# Side-chain changes in a minibinder against a bacterial nucleotidyl transferase domain

The target was a bacterial nucleotidyl transferase domain-containing protein: MKAVILVAGKGTRMAKHYEGPKHLLPVNGKPLIEHFLDELPAEIDGLIFVVGGPHEQTIRDHFKDNYKGRPVEYTVQKEQLGLAHAFWSAEGMTEGRWLGAIGDDLISKKAMHALLAEDTAVLAHRSDHPENFGVLVADDDGNLVRSVEKPQEFISDLVWTGHMVMDQDFFQARVEPSARGEYETPDVWTKLSQEYGKKIKIVESDFWLPINDKDQLEAAEQALQERGQ

The starting design was a helical minibinder of 76 residues: SERAEARRQLEGQLRQLKRLEGIEVGARVEIVKAIYQLKKMIADPGTSYADIQAQIREVARLLPEAARALRRRLAQ

Predicted starting complex, target first:
């Protein structure tokens, strides 16, 4: 199974003296993306980085063609047209099911195993700040009904962590751009559910730490030390 | 200011929620919903301080109830 990882992000100045891609931001002296990659189950036998933007060459120079025994391939998102557009650039590079990830946050190996045990699924976490994320709505069987980006009214505390397991139908389920001009992953999920008959399971993670500011970076460094990671 | 005080109280309530690992999901959702409403009220300049304080008290009611329910479950 391949992992498709979105690394076309902008640079960050989150840490003092660091200017570069967020994915290579040192967290306890280790690049942020490597904390994620090292939690991937052995079932993930290859990495596909979706590159583009100002830090593409830095990412390519860091990983080259192999990471700790996993072959590394690259595809280019030529325009910043949203997360679904980025994932679609990996069409033809995977077979069967694949892991989709943003790769710029902390997750546990246990959460990845639970996600990859499902046929089609999204990883979720209960957040104290659902207003800042994509909120997931489940049916009584724990399947995804819809998602709402940064809702104005309270809907749920269950938010998407940026991880999913999908099959080849994701590459077929093309949608129109949103009002902001981007191709949105939740719109693809809706189309997969409504038009392809997919039951997209919501898998709840035991551990998820987004890193979007210096306070979250410091909290993440402490949490990793406490977990022995 | 009044809003700065309300933000400090909100931060304290978020810390209390973080310590309640293992509470029943429905109880957690009720607390997070009440906190979500409090955040909106603090951000809206049209919301009176009296109404903000009423919502702070609602969150303050829910937090100890969840903690007591958790302790009772763990004692069984």
């Amino acid at each position: 199974m391949k992992a498709v990882i979105l690394v076309a992000g902008k640079g960050t100045r989150m840490a003092k003296h660091y200017e570069g891609p967020k994915h290579l931001l040192p967290v306890n002296g280790k690049p942020l993306i490597e904390h994620f990659l090292d939690e991937l189950p052995a079932e993930i036998d290859g990495l596909i980085f979706v590159v583009g933007g100002p830090h593409e060459q830095t990412i390519r120079d860091h990983f080259k063609d192999n990471y700790k025994g996993r072959p590394v391939e690259y595809t280019v998102q030529k325009e910043q047209l949203g997360l679904a557009h980025a994932f679609w650039s990996a069409e033809g590079m995977t077979e069967g099911r694949w892991l989709g990830a943003i790769g710029d946050d902390l997750i546990s190996k246990k959460a990845m195993h639970a996600l990859l045990a499902e046929d089609t699924a999204v990883l979720a976490h209960r957040s104290d700040h659902p207003e800042n994320f994509g909120v997931l709505v489940a049916d009584d069987d724990g399947n995804l009904v819809r998602s709402v980006e940064k809702p104005q009214e309270f809907i749920s505390d269950l938010v998407w962590t940026g991880h999913m397991v999908m099959d080849q139908d994701f590459f077929q389920a093309r949608v129109e751009p949103s009002a902001r001009g981007e191709y949105e992953t939740p719109d693809v999920w809706t189309k997969l559910s409504q038009e392809y008959g997919k039951k997209i399971k919501i898998v709840e993670s035991d551990f998820w730490l987004p890193i979007n500011d210096k306070d979250q970076l410091e909290a993440a460094e402490q949490a990793l030390q406490e977990r022995g990671q | 200011s009044e809003r700065a005080e309300a933000r400090r109280q909100l931060e304290g309530q978020l810390r209390q929620l973080k310590r309640l690992e293992g509470i029943e999901v429905g109880a957690r959702v009720e607390i997070v919903k009440a906190i979500y409403q409090l955040k909106k009220m603090i951000a809206d300049p049209g919301t009176s301080y009296a109404d903000i304080q009423a919502q702070i008290r609602e969150v303050a009611r829910l937090l100890p109830e969840a903690a007591r329910a958790l302790r009772r479950r763990l004692a069984q």

The site comprised two stretches of the target, Arg126 to Glu131 and Pro151 to Asp157. There Pro130 and Phe154 offered nonpolar surface amid the acidic Asp128, Glu131, Glu153 and Asp157. The binder's second helix lay across both stretches, while its first helix reached target Asp128 and His129.

All structures and binding effects described here were computed, not measured. Each candidate was compared with the working design, the best found up to that point. Residues belong to the binder unless identified as the target's.

## Val32 to Arg, Tyr36 to Phe, Leu74 to Arg

Changing Val32 to Arg, Tyr36 to Phe and Leu74 to Arg was predicted to weaken binding greatly. Val32 and Tyr36 had both covered target Pro130 and Phe154, whereas Leu74, on the third helix, had no lasting contact. No reliable binding mode emerged, perhaps because arginine was too long for the valine's space.

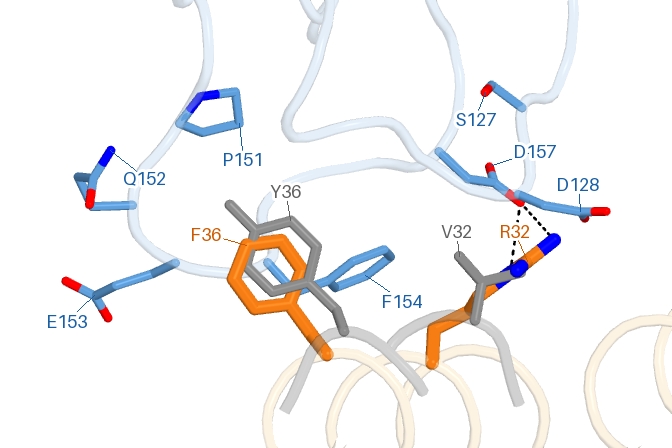
Tyr36 to Phe and Val32 to Arg near target Phe154 and Asp157, with old side chains gray, new ones orange and target residues blue. Throughout, dashed lines are the polar contacts of just the one model drawn; the text follows the consensus of the predictions, so the two can differ.

## Leu17 to Ile, Val32 to Tyr

The candidate pairing Leu17 to Ile with Val32 to Tyr ranked far lower. Leu17 had rested on target Asp128, and Val32 among target Pro130, Phe154 and Asp157. A bulky ring there may have held the helix away, but the binder's placement was too uncertain to tell.

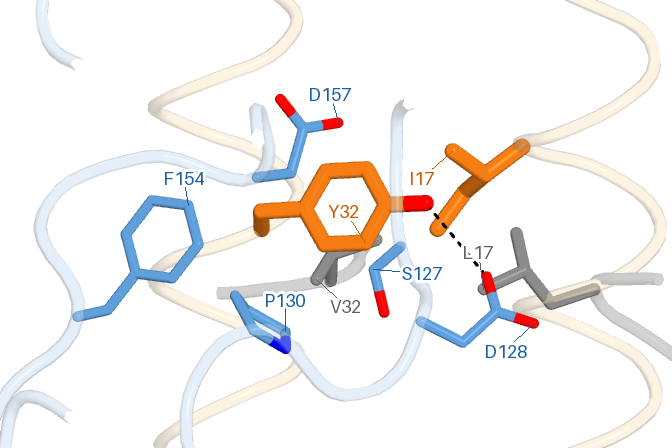
Val32 to Tyr and Leu17 to Ile, with target Asp128, Pro130 and Phe154.

## Leu17 to Met, Lys39 to Ser

Predicted affinity decreased sharply with Leu17 to Met and Lys39 to Ser. Lys39 had formed a salt bridge to target Glu131 and hydrogen bonds to the target's His129 and Asp128 backbone. Short, neutral serine probably could not replace these, although the methionine may also have contributed to the ill-defined complex.

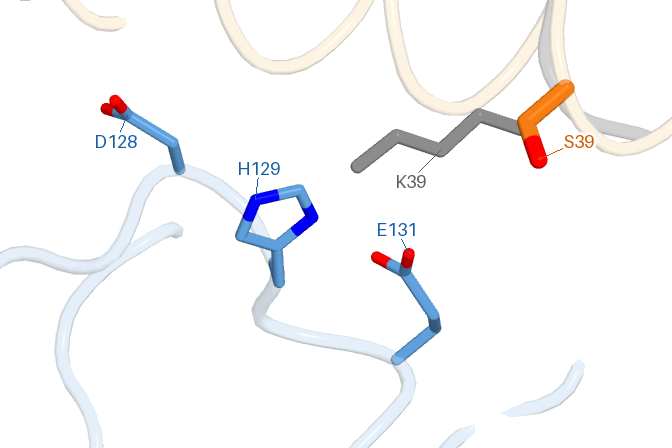
Lys39 to Ser, overlaid on the earlier pose beside target Asp128, His129 and Glu131.

## Val29 to Thr, Tyr36 to Phe

Together, Val29 to Thr and Tyr36 to Phe were predicted to strengthen binding, and both entered the working design. Threonine, shaped much like valine, kept the contact with target Phe154 and added a hydrogen bond to target Asp157. Phe36 retained the broad packing around target Pro130 and Phe154 but gave up a hydrogen bond to the target's Pro151 backbone. Arg28 also lost its bonds to the backbone of target Arg126 and Ser127.

The new polar contact may have outweighed these losses. Since Phe36 was accommodated here, the first candidate's decline more likely involved its arginines.

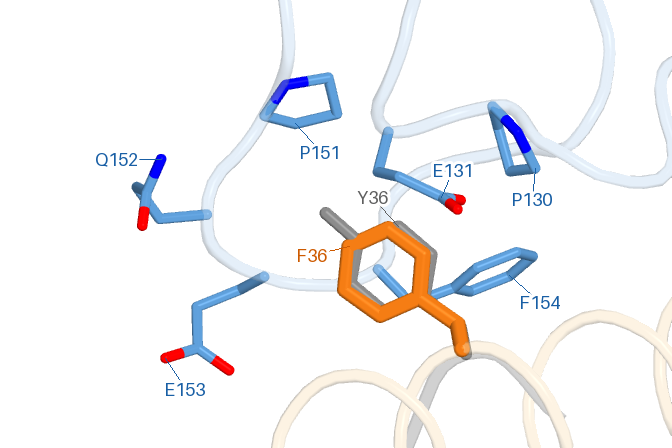
Tyr36 to Phe amid target Pro130, Glu131 and Pro151 to Phe154.

## Thr29 to Tyr, Val32 to His

Thr29 to Tyr with Val32 to His was predicted to be strongly deleterious. Both original side chains were compact and touched target Asp157. Two rings on neighboring helical turns may have crowded that surface, and no dependable pose was found.

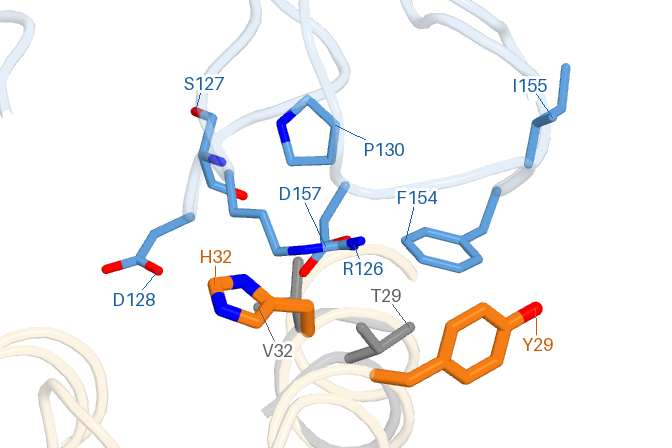
Thr29 to Tyr and Val32 to His, superimposed on the earlier pose near target Pro130, Phe154 and Asp157.

## Leu14 to Glu, Leu17 to Phe, Lys33 to Ile

Combining Leu14 to Glu, Leu17 to Phe and Lys33 to Ile was predicted to diminish binding severely. The original residues had touched target His129, Asp128 and Phe154, respectively. Nearby target carboxylates might have repelled the glutamate, but the uncertain geometry left the cause open.

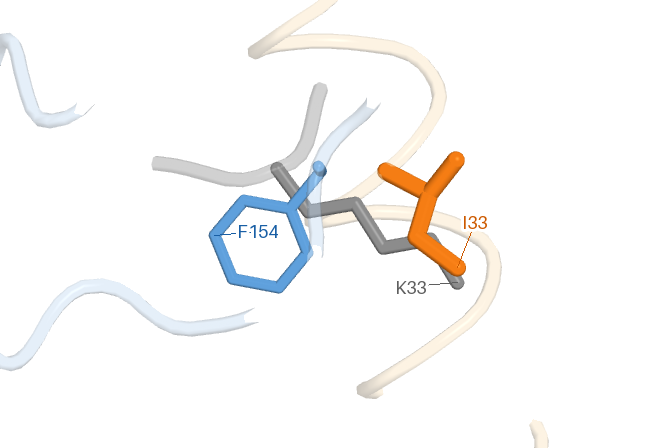
Lys33 to Ile beside target Phe154.

## Leu17 to Phe, Arg28 to Met, Lys39 to Arg

With Leu17 to Phe, Arg28 to Met and Lys39 to Arg, the candidate ranked much lower. It had no convincing placement. Uncharged methionine could not replace the salt bridge from Arg28 to target Asp128, and arginine, though still positive, may have fitted less well than Lys39 against target Glu131.

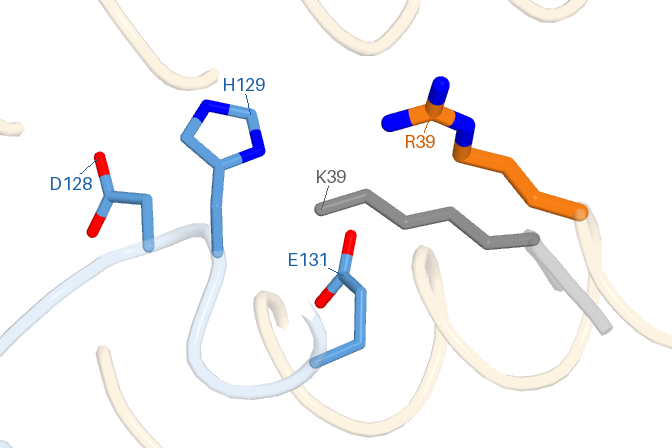
Lys39 to Arg, laid over the earlier pose with target Asp128, His129 and Glu131.

## Val25 to Leu, Lys33 to Arg, Lys40 to Asn

A large decrease in predicted affinity followed Val25 to Leu, Lys33 to Arg and Lys40 to Asn. Leu25 still met target Arg126, and Arg33 target Phe154. Asn40, however, traded a salt bridge with target Glu153 for a hydrogen bond to the target's Gln152 backbone, and Thr29 parted from target Asp157. Either loss could have mattered.

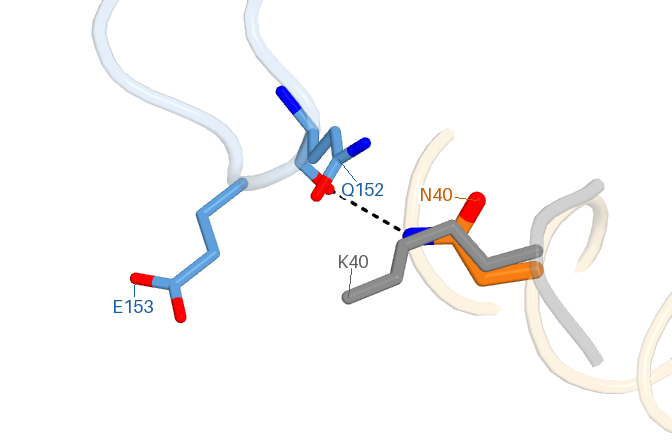
Lys40 to Asn beside target Gln152 and Glu153.

## Ala4 to Glu, Gly12 to Gln, Leu14 to Tyr

The set of Ala4 to Glu, Gly12 to Gln and Leu14 to Tyr was predicted to boost binding and was carried forward. Leucine had simply leaned on target His129. Tyrosine kept that packing and added hydrogen bonds to target His129 and Glu131, although Lys39 lost its bond to the same histidine and Val32 drew away from target Asp157.

Glu4 and Gln12 made no persistent target contact, but replacing a flexible glycine may have stabilized the first helix.

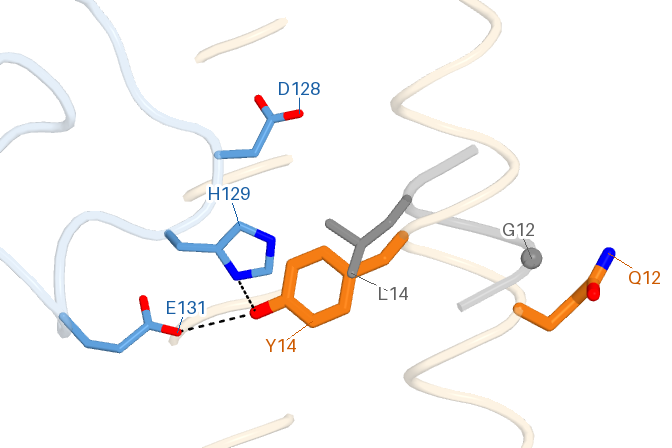
Leu14 to Tyr and Gly12 to Gln, with target Asp128, His129 and Glu131.

## Tyr14 to Leu, Lys18 to Arg, Thr29 to Arg

Binding was predicted to weaken with Tyr14 to Leu, Lys18 to Arg and Thr29 to Arg. Leu14 could not hydrogen-bond to target His129 or Glu131, and Arg29 lay against target Phe154 without threonine's bond to target Asp157. Arg18 only grazed target Asp128. A new salt bridge from Arg28 to target Asp157 apparently did not compensate.

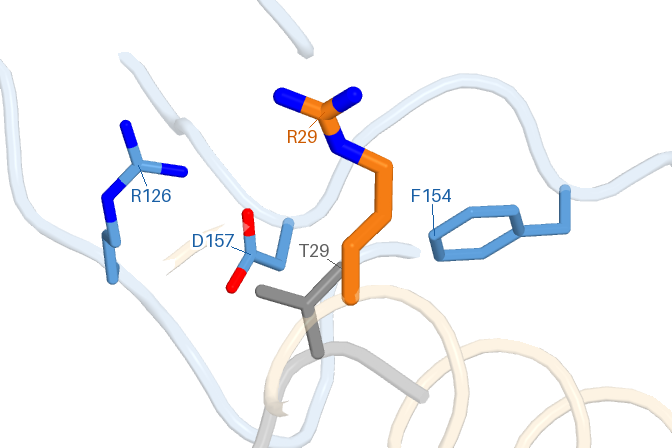
Thr29 to Arg near target Arg126, Phe154 and Asp157.

## Arg28 to Tyr, Arg57 to Glu, Pro64 to Asp

Predicted affinity increased with Arg28 to Tyr, Arg57 to Glu and Pro64 to Asp, which all joined the working design. In place of a salt bridge to target Asp128, Tyr28 hydrogen-bonded to that residue's backbone and spread across target Arg126, Ser127 and Asp157. Tyr14 gained contact with target Asp128 but lost its bond to target Glu131.

The wider packing plausibly explained the gain. The two third-helix changes made no lasting target contact, though indirect effects remained possible.

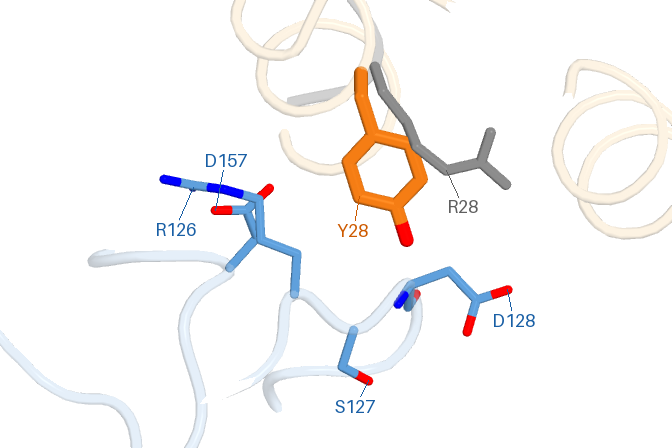
Arg28 to Tyr against target Arg126, Ser127, Asp128 and Asp157.

## Val25 to Asp, Val32 to Leu

Val25 to Asp plus Val32 to Leu was predicted to be highly deleterious. Val25 had touched target Arg126, so aspartate might have formed an ion pair, yet no credible complex resulted. Even leucine may have been too large against target Pro130, or the aspartate may have been costly to desolvate.

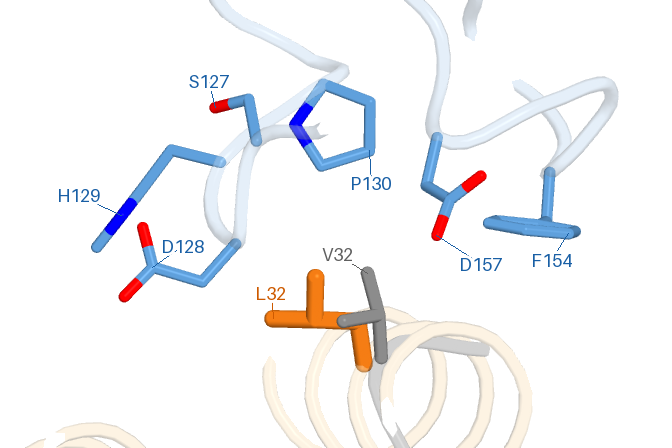
Val32 to Leu, overlaid on the earlier pose among target Asp128, Pro130 and Asp157.

## Leu17 to Gln, Tyr28 to Lys

The candidate bearing Leu17 to Gln and Tyr28 to Lys ranked far lower. Position 17 only brushed target Asp128 before and after. Lys28 formed a salt bridge with that aspartate but lacked the ring's packing and backbone hydrogen bond, suggesting that charge was a poor substitute. Thr29 also lost packing with target Phe154, as did Lys39 with target Glu131.

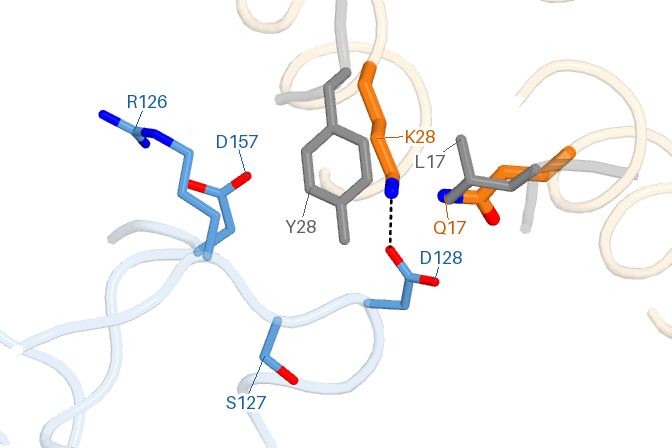
Tyr28 to Lys and Leu17 to Gln near target Arg126, Asp128 and Asp157.

## Lys33 to Thr, Lys39 to Arg, Lys40 to Tyr

Changing Lys33 to Thr, Lys39 to Arg and Lys40 to Tyr was predicted to diminish binding greatly. Lys33 had lain on target Phe154, while the other two lysines paired with target Glu131 and Glu153. Reduced positive charge facing this acidic edge may explain why the binder could not be placed reliably.

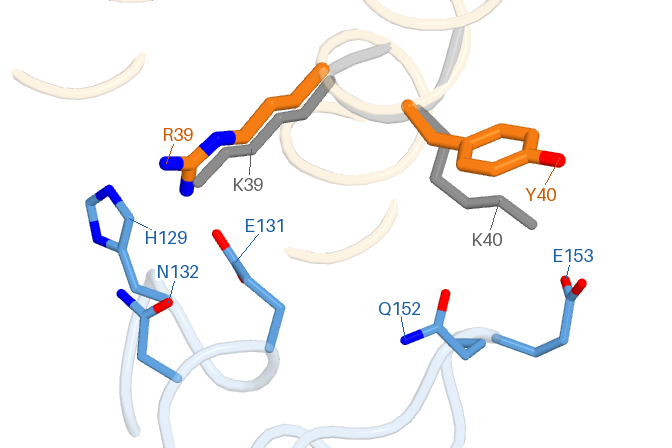
Lys39 to Arg and Lys40 to Tyr, superimposed on the earlier pose by target Glu131 and Glu153.

## Gln9 to Arg, Tyr14 to Leu, Tyr28 to Arg

Gln9 to Arg, Tyr14 to Leu and Tyr28 to Arg together decreased predicted affinity. Arg9 had no stable target partner. Arg28 recovered the salt bridge to target Asp128, and Lys39 regained two hydrogen bonds, but these seemingly counted for less than the tyrosines' combined packing and hydrogen bonding.

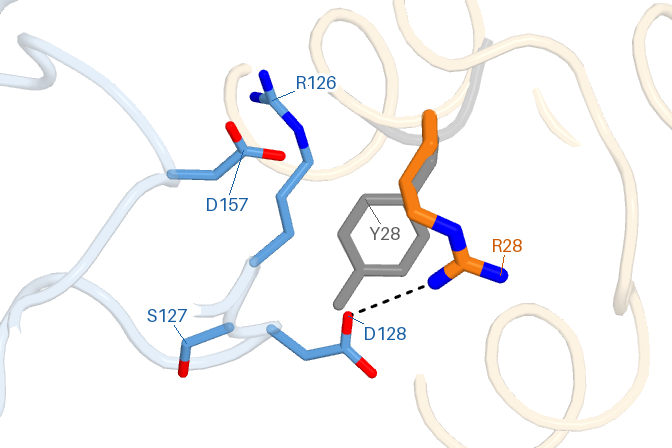
Tyr28 to Arg beside target Arg126, Ser127, Asp128 and Asp157.

## Tyr14 to His, Tyr28 to Trp, Phe36 to Tyr

The aromatic exchanges Tyr14 to His, Tyr28 to Trp and Phe36 to Tyr were predicted to weaken binding drastically. Histidine may have fallen short of target His129, or tryptophan may have crowded target Arg126 and Ser127. Tyr36 had been accommodated in the starting design, but without a trustworthy pose the effects could not be separated.

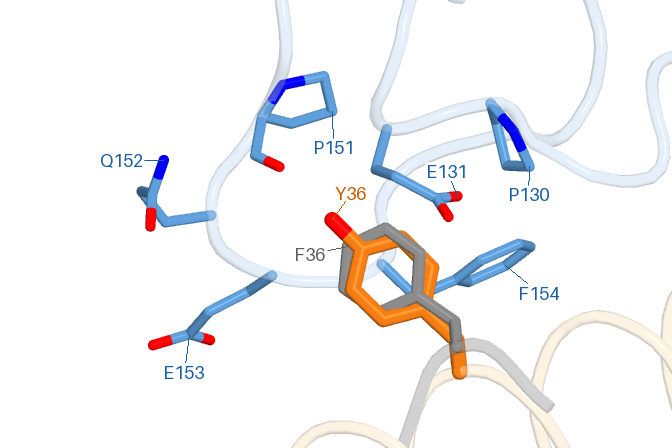
Phe36 to Tyr near target Pro130, Pro151 and Phe154.

## What the target wants from a binder

The best design ranked far higher than the start. It carried Ala4 to Glu, Gly12 to Gln, Leu14 to Tyr, Arg28 to Tyr, Val29 to Thr, Tyr36 to Phe, Arg57 to Glu and Pro64 to Asp.

Its sequence was: SEREEARRQLEQQYRQLKRLEGIEVGAYTEIVKAIFQLKKMIADPGTSYADIQAQIEEVARLLDEAARALRRRLAQ

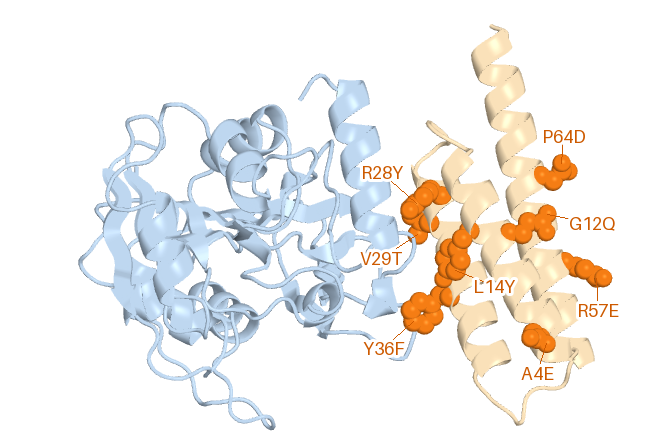
The final complex, with the target pale blue, the binder pale orange and changed side chains as orange spheres.

The predictions favored a nonpolar center, with compact Val32 on target Pro130 and Phe36 spanning target Pro130 and Phe154. Around it they favored side chains that both packed and hydrogen-bonded: Tyr14 at target His129, Tyr28 along target Arg126 to Asp128, and Thr29 at target Asp157. Lys39 and Lys40 supplied positive partners for target Glu131 and Glu153, while Val25 and Lys33 covered target Arg126 and Phe154.

They disfavored enlarging Val32, replacing the interface lysines, and trading the tyrosines for leucine at position 14 or a basic residue at 28, despite the site's acidity. Because every candidate combined changes, these preferences for individual positions remain inferences.